# Fitting a minibinder to an archaeal tRNA methyltransferase

A loop tyrosine is the landmark of this site on the archaeal tRNA (pseudouridine(54)-N(1))-methyltransferase. Beside it runs a helix bearing both nonpolar and basic side chains. The binder was a 64-residue, three-helix miniprotein. Every structure and change in binding described here was predicted by computation, and none was measured.

Target sequence: MRAFLVIGHKFKGEINLNDLPGSGRIDVIARCINAAIFLSHNIRRDVLFFAYFPQINARLRIDSSQVKYLNPDERSTAALIRNAILKLGESEIKSSPGFYIKRASFEEVLNEIAEIGNVYYLREDGKDIRELEFPANASFVLSDSVNMSEDEEKLVDKYADDIVTVGPKIILASHAISIVHNELDRRFP

Starting binder: HDEEEEELLALMQQLRAYFENNGDGGDFDDDDNDEYVELLEELLEKANSNDDGWDLLDELEEQQ

Here is the predicted structure of the unmutated complex.
């Protein structure tokens, strides 16, 4: 099982399908979902994707073993995200197959991913991913295009088993997810 | 209810056809994307307007 937690810092809860970048950069989240879940002509069935939206205290969980109607394009992915956000409440609700939404704190979401497997915080100054040993069940935390706050980092550091870098360049969050997958696919084929 | 079931099944089958032809490994142009999103939003609206709409879709898919 591979879990990914991406923090969508700018998202305020509104999505215009004709302007995803202007919808609190939900395009970044949609690309990360696609990178986490899609293969060529297939989807991964061992991925739990988490998005946390601090401005609305929302946690989206996507179970790739149950997901349906998800396409590898940003607009249809964002349509499913918008459908989930419209059902945001205090209890978890299935908004569509594989999509689960609830109000939560950041620490609650960190607890969820820590129960799945060891937690790895993706950061440029971390240990080289090629030099670490990973368990079969692992959780990865990464930010969107906005750096984590000092308070967010303190919480992540409390849960992280290690800090990991995917490479020497600063890259898009979705590309970092693909590099994590490639490294793990080589170890767990 | 029977009429709603027929509509949900038809939308589900249309979306599945798009996914099989375009969604996981084929070319996906702007016209296909627009049509898929329109069908998807229609499915979501109908499933949400029925309290047991997603349960019904799960049952219909199990019968395929």
């Amino acid at each position: 099982m591979r879990a990914f937690l991406v923090i969508g810092h700018k998202f305020k809860g509104e999505i215009n399908l004709n302007d995803l970048p202007g919808s609190g950069r939900i395009d970044v989240i949609a690309r990360c979902i696609n990178a986490a879940i899609f293969l060529s002509h297939n989807i991964r069935r061992d991925v739990l994707f988490f998005a946390y939206f601090p401005q609305i205290n929302a946690r989206l969980r996507i179970d790739s073993s149950q997901v349906k109607y998800l396409n590898p394009d940003e607009r249809s992915t964002a349509a499913l995200i918008r459908n989930a956000i419209l059902k945001l409440g205090e209890s978890e609700i299935k908004s569509s197959p594989g999509f689960y939404i609830k109000r939560a704190s950041f620490e609650e979401v960190l607890n969820e991913i820590a129960e799945i497997g060891n937690v790895y915080y993706l950061r440029e100054d971390g240990k080289d991913i090629r030099e670490l040993e990973f368990p079969a069940n692992a959780s990865f935390v990464l930010s969107d295009s906005v750096n984590m706050s000092e308070d967010e980092e303190k919480l992540v550091d409390k849960y992280a088993d290690d800090i990991v870098t995917v490479g020497p360049k600063i890259i898009l969050a979705s590309h970092a997810i693909s590099i994590v997958h490639n490294e793990l696919d080589r170890r767990f084929p | 209810h029977d009429e709603e079931e027929e509509e949900l099944l038809a939308l589900m089958q249309q979306l599945r056809a798009y996914f099989e032809n375009n969604g996981d490994g084929g070319d996906f142009d702007d016209d296909d994307n627009d049509e898929y999103v329109e069908l998807l939003e229609e499915l979501l609206e109908k499933a949400n307007s029925n309290d047991d709409g997603w349960d019904l879709l799960d049952e219909l898919e199990e019968q395929q």

In the starting model, the binder's second helix lay along the target helix, while all three binder helices reached that tyrosine, Y69. Each variant was made from, and compared with, the best design so far, called the baseline.

## L40F

Binder L40, in helix 2, rested against target S76 and L80. With phenylalanine there, the variant ranked worse and could not be docked with confidence. The rigid ring was probably too bulky for the space between the helices.

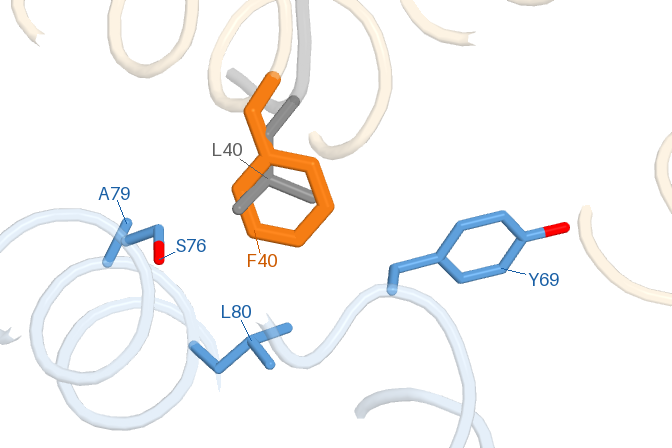
L40F near target Y69, S76, A79 and L80, with the old side chain gray, the new one orange and target residues blue. Only one of the repeated predictions is pictured each time, with dashes for its possible hydrogen bonds; the description keeps to bonds found in a majority of the models.

## R16Y and N22F

Neither R16 nor N22, in binder helix 1, touched the target consistently. Replacing both was predicted to be advantageous, and the pair entered the baseline. Y16 settled against target Y69, F22 grazed target N71 and P72, and binder F19 reached target F38, although binder N33 and W54 lost some contacts. Added aromatic burial may explain the gain, but neither edit can be credited alone.

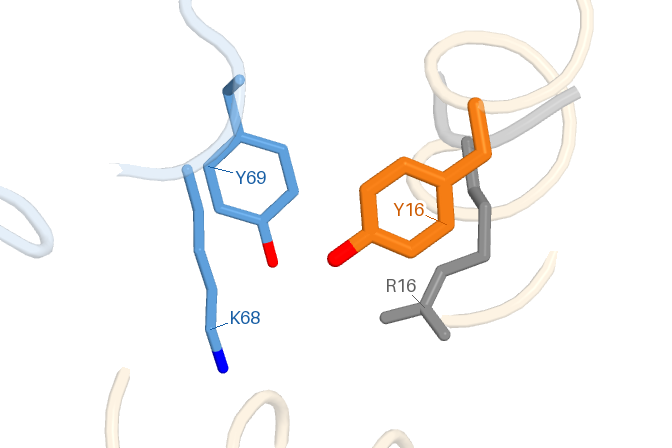
R16Y beside target K68 and Y69.

## G23R

Binder G23, late in helix 1, skimmed target F38, H41, N71 and P72. Arginine increased predicted affinity and was kept. It only brushed H41, but binder F22 now met target F38 and S40, and binder L15 lay against Y69. Meanwhile binder F19 left F38, and binder D24 lost hydrogen bonds to S40 and H41. The benefit was probably indirect, with the loss of a flexible glycine helping to seat F22.

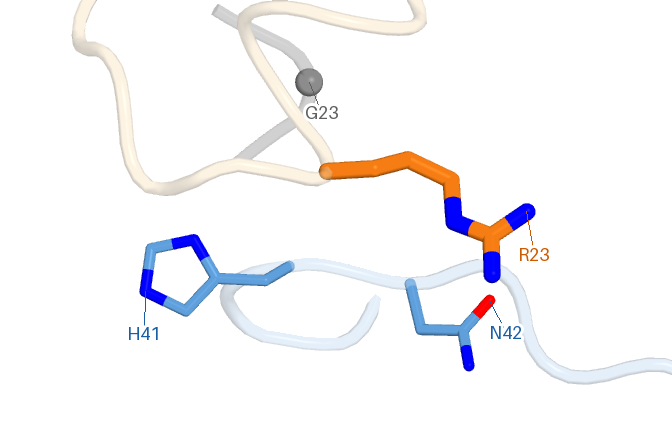
G23R near target H41 and N42, with the old binder laid onto the new pose.

## D34W

Binder D34, in helix 2, formed a salt bridge with target R75. Tryptophan was predicted to be severely damaging. It leaned on target N18 and R75, and binder D30 and N33 picked up polar contacts with R75, but binder F22 lost target S40 and N42. The indole apparently made a poor substitute for a well-placed negative charge.

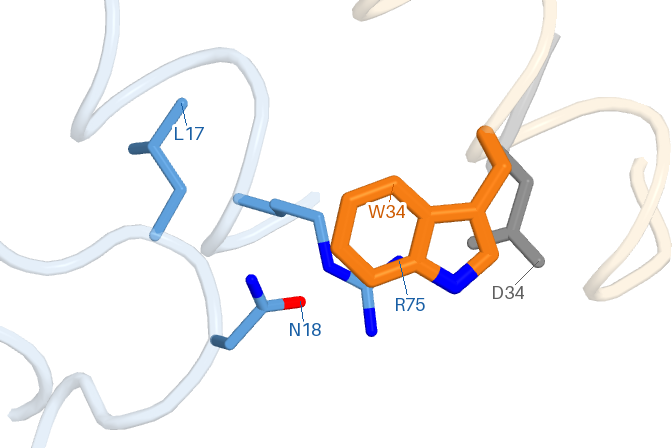
D34W with target L17, N18 and R75.

## G25R

G25, in the loop after binder helix 1, made only glancing contact with target H41. The arginine variant ranked about the same and was not adopted. R25 remained peripheral. Binder R23 and G26 gained backbone hydrogen bonds to the target's H41 loop while F22 lost its own, seemingly an even trade.

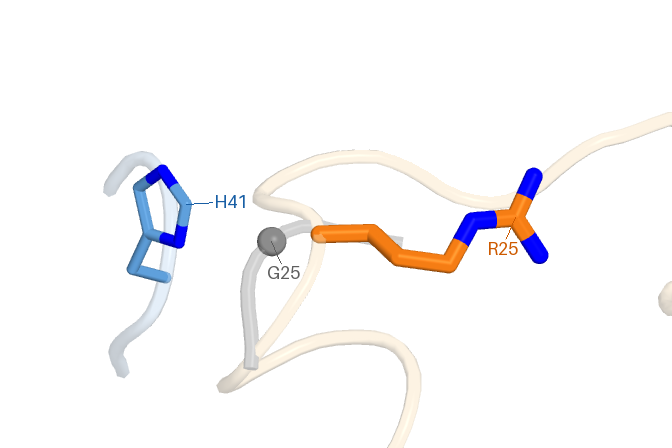
G25R next to target H41.

## G25E and L40M

Binder G25 skirted target H41, and binder L40 sat against target S76 and L80. Changing both was predicted to destabilize the complex greatly. E25 stayed marginal, M40 touched Y69 and L80 but not S76, and binder F19 lost target I43. The backbone hydrogen bonds shifted as with G25R, which casts suspicion on methionine, although the added negative charge could also be responsible.

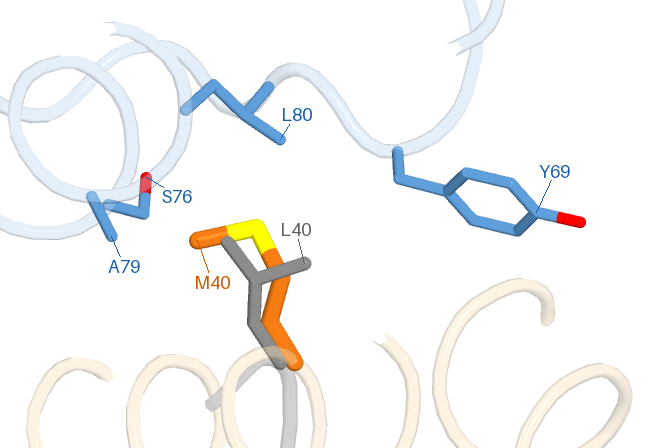
L40M among target Y69, S76, A79 and L80.

## F22I and L57S

Binder F22 nestled among target F38, S40, H41, N42 and P72, while L57, in binder helix 3, lightly touched Y69. The double variant ranked far worse, and its placement on the target was uncertain. Isoleucine may have covered the loop surface less well than a flat ring, or serine may have weakened the binder's core; the effects could not be separated.

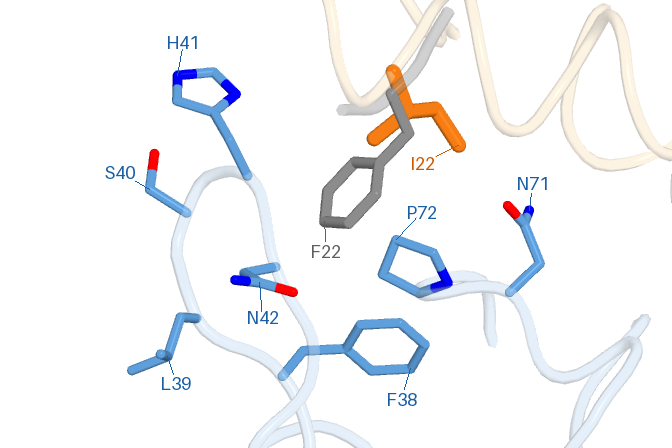
F22I, laid onto the earlier design's pose, with target F38, L39, S40, H41, N42, N71 and P72.

## Y36W

Y36, in binder helix 2, hydrogen-bonded to the backbone of target Y69 and lay against N71 and S76. Predicted affinity decreased sharply with tryptophan. The indole touched all these residues but made no such bond, and binder L15 and F22 lost Y69 and N42, respectively. This position likely needed both tyrosine's hydroxyl and its smaller ring.

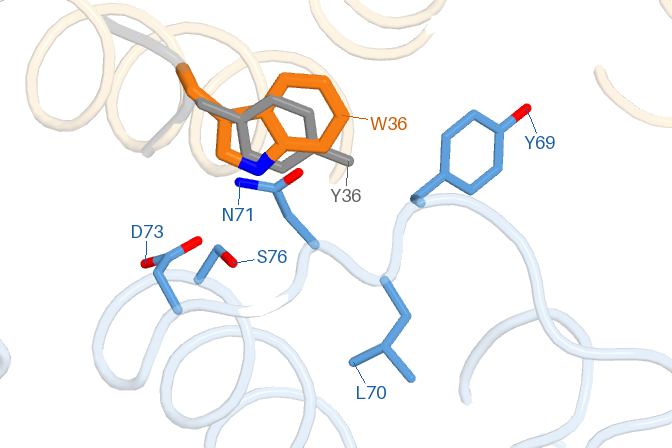
Y36W with target Y69, L70, N71, D73 and S76.

## V37A

Binder V37, in helix 2, contacted target R75 and S76. Alanine was predicted to be tolerated, leaving the baseline unchanged. It retained both contacts, while binder E41 gained a salt bridge to R75 and binder L44 reached target A79. Those gains may have offset the smaller side chain.

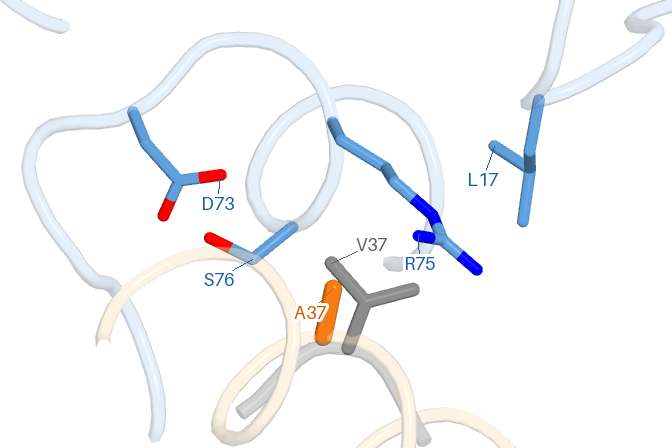
V37A near target L17, D73, R75 and S76.

## L44K

Further along helix 2, binder L44 pressed against target L80 and N83. Lysine was expected to hurt badly, and no reliable binding geometry emerged. It presumably put a charge on a nonpolar patch, close to an already basic helix.

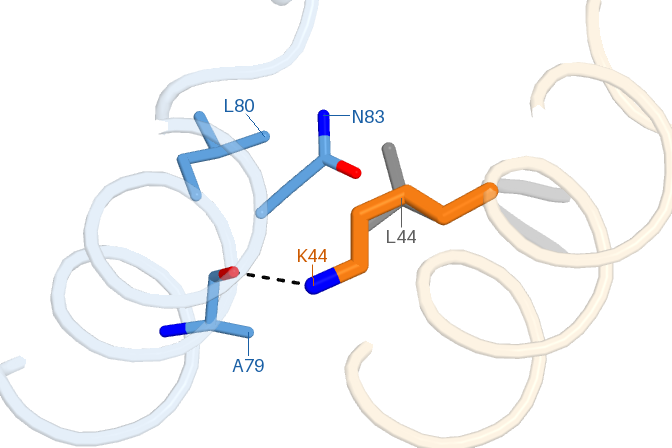
L44K facing target A79, L80 and N83.

## L40F and E41R

Binder L40 met target S76 and L80, and neighboring E41 touched target L17 and formed a salt bridge with R82. Together, the edits ranked far worse and left the docking unresolved. L40F had already been unfavorable on an earlier baseline. Placing arginine opposite R82 plausibly added repulsion, but that edit was never tested alone.

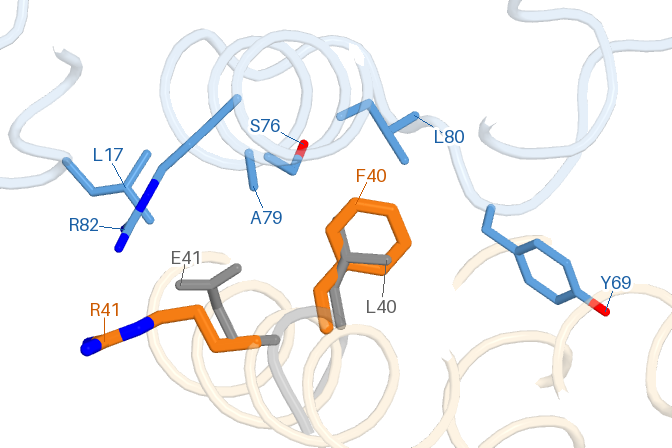
L40F and E41R with target L17, Y69, S76, A79, L80 and R82.

## D24E

Binder D24, at the end of helix 1, had no lasting target contact in this baseline. Lengthening it to glutamate was predicted to stabilize the complex, and the edit was carried forward. E24 also stayed clear of the target. Binder F28 gained contact with target D73, while F22 lost its backbone bond to H41. These contacts do not readily explain the gain, though glutamate's greater helix propensity may have contributed.

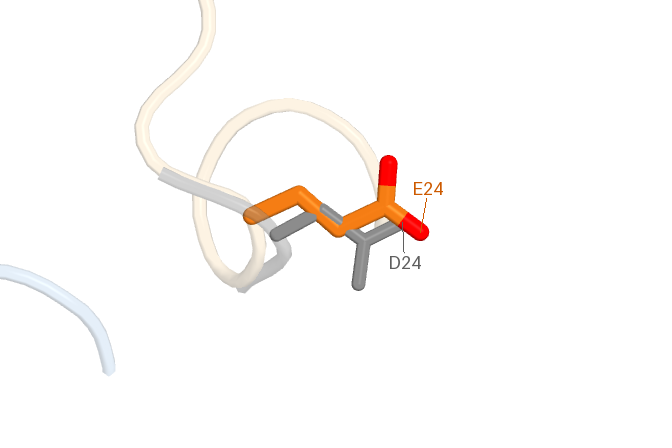
D24E, with no target residue close enough to be drawn.

## G25R with E24 present

Binder G25 still just brushed target H41. This time arginine ranked worse. Its side chain again contributed little, and binder R23 and G26 gained the same backbone bonds as before. The contacts leave the decline unexplained, but the edit's effect appeared to depend on its neighbor.

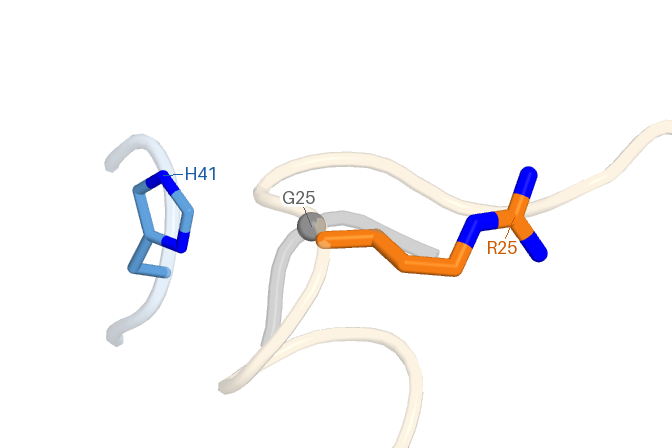
G25R beside target H41.

## F19Q

F19, in binder helix 1, rested on target I43. Glutamine decreased predicted affinity. It hydrogen-bonded to target N71 and the backbone of L70, but binder F22 came away from F38, S40 and H41. The new polar bonds apparently could not repay the loss of aromatic packing.

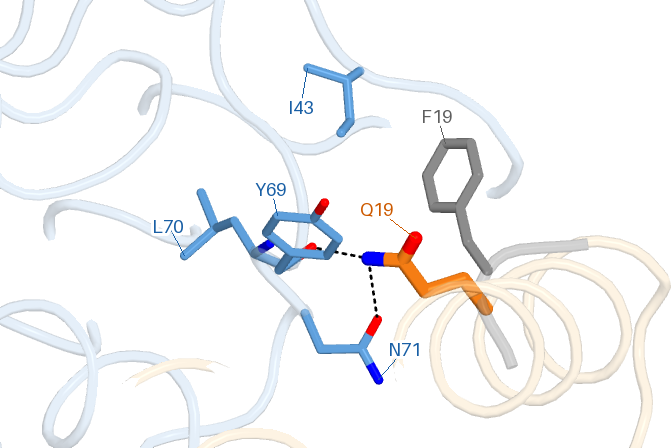
F19Q with target I43, Y69, L70 and N71.

## V37A with E24 present

Binder V37 again lay against target R75 and S76. On this baseline, alanine was expected to hurt. It kept both partners, but despite gains elsewhere, binder F22, F28 and L43 lost target P72, D73 and Y69, respectively. The earlier gains at E41 and L44 did not recur, so the smaller side chain may have gone uncompensated.

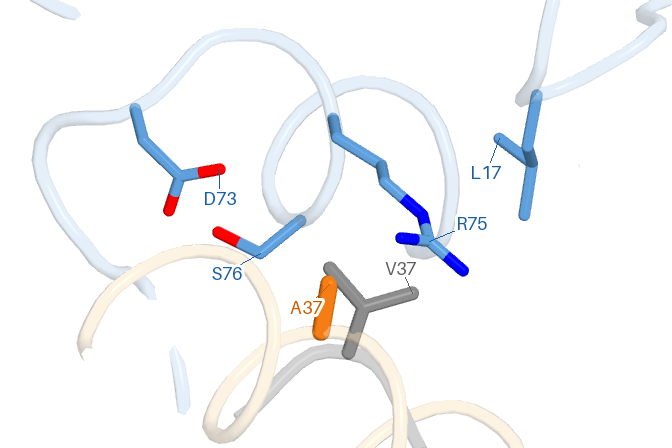
V37A beside target L17, D73, R75 and S76.

## D29T

D29, in the binder's first loop, had no persistent partner on the target. Threonine left predicted affinity essentially unchanged and was not retained. It found no partner either, consistent with a position outside the interface.

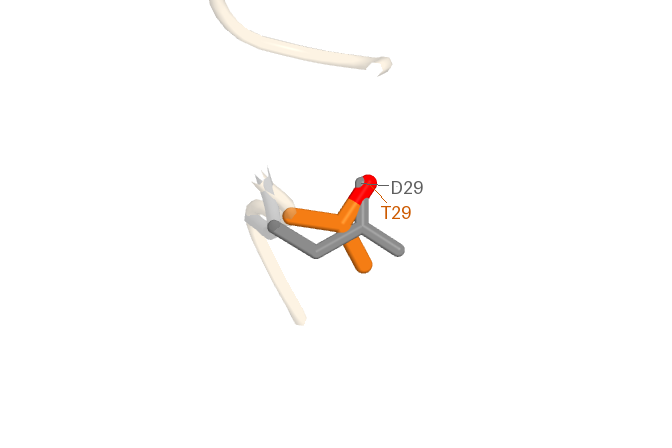
D29T, with no target residue near enough to be drawn.

## E61D

E61, in binder helix 3, lay against target K68 and formed a salt bridge with it. The aspartate variant ranked level with the baseline, which stayed in place. Both interactions survived, probably because the flexible lysine could reach either acid.

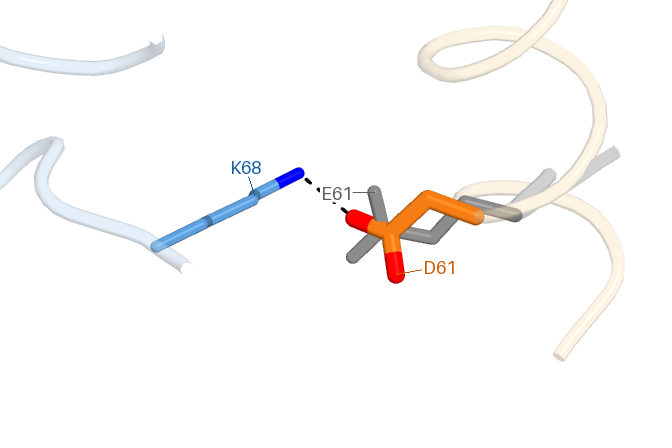
E61D with target K68.

## The final design

The best design carried R16Y, N22F, G23R and D24E. It ranked far better than the start, and its interface was predicted with confidence.

Final binder: HDEEEEELLALMQQLYAYFENFREGGDFDDDDNDEYVELLEELLEKANSNDDGWDLLDELEEQQ

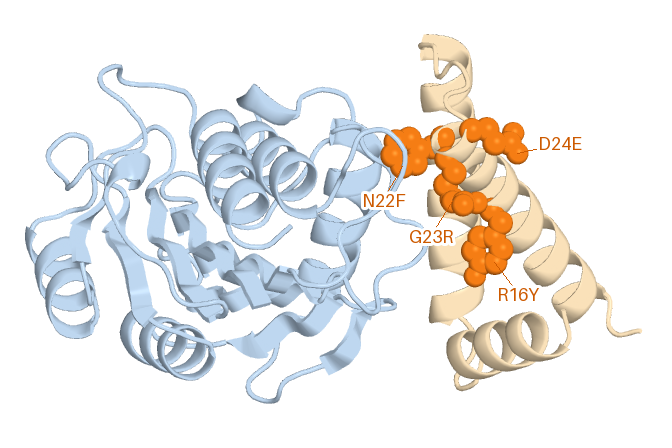
The final complex, with the target pale blue, the binder pale orange and side chains that differ from the start as orange spheres.

## What this target wants

The predictions favored keeping binder helix 2 closely fitted: tyrosine at 36 to bond with the backbone of target Y69, valine at 37, and leucines at 40 and 44 against target L80. They also favored acids facing the target's basic residues, most clearly binder D34 opposite R75. Binder E41 paired with R82, and either acid at 61 served K68.

In binder helix 1, the preferred arrangement was aromatic, with Y16 against target Y69, F19 against I43, and F22 across F38, P72 and the H41 loop. Binder R23 and E24 seemed to help indirectly.

The models argued against larger rings at binder positions 34, 36 and 40, a positive charge at 44, and trading F19's packing for hydrogen bonds. Alanine at 37 and arginine at 25 were neutral at best, and both became unfavorable once E24 was present.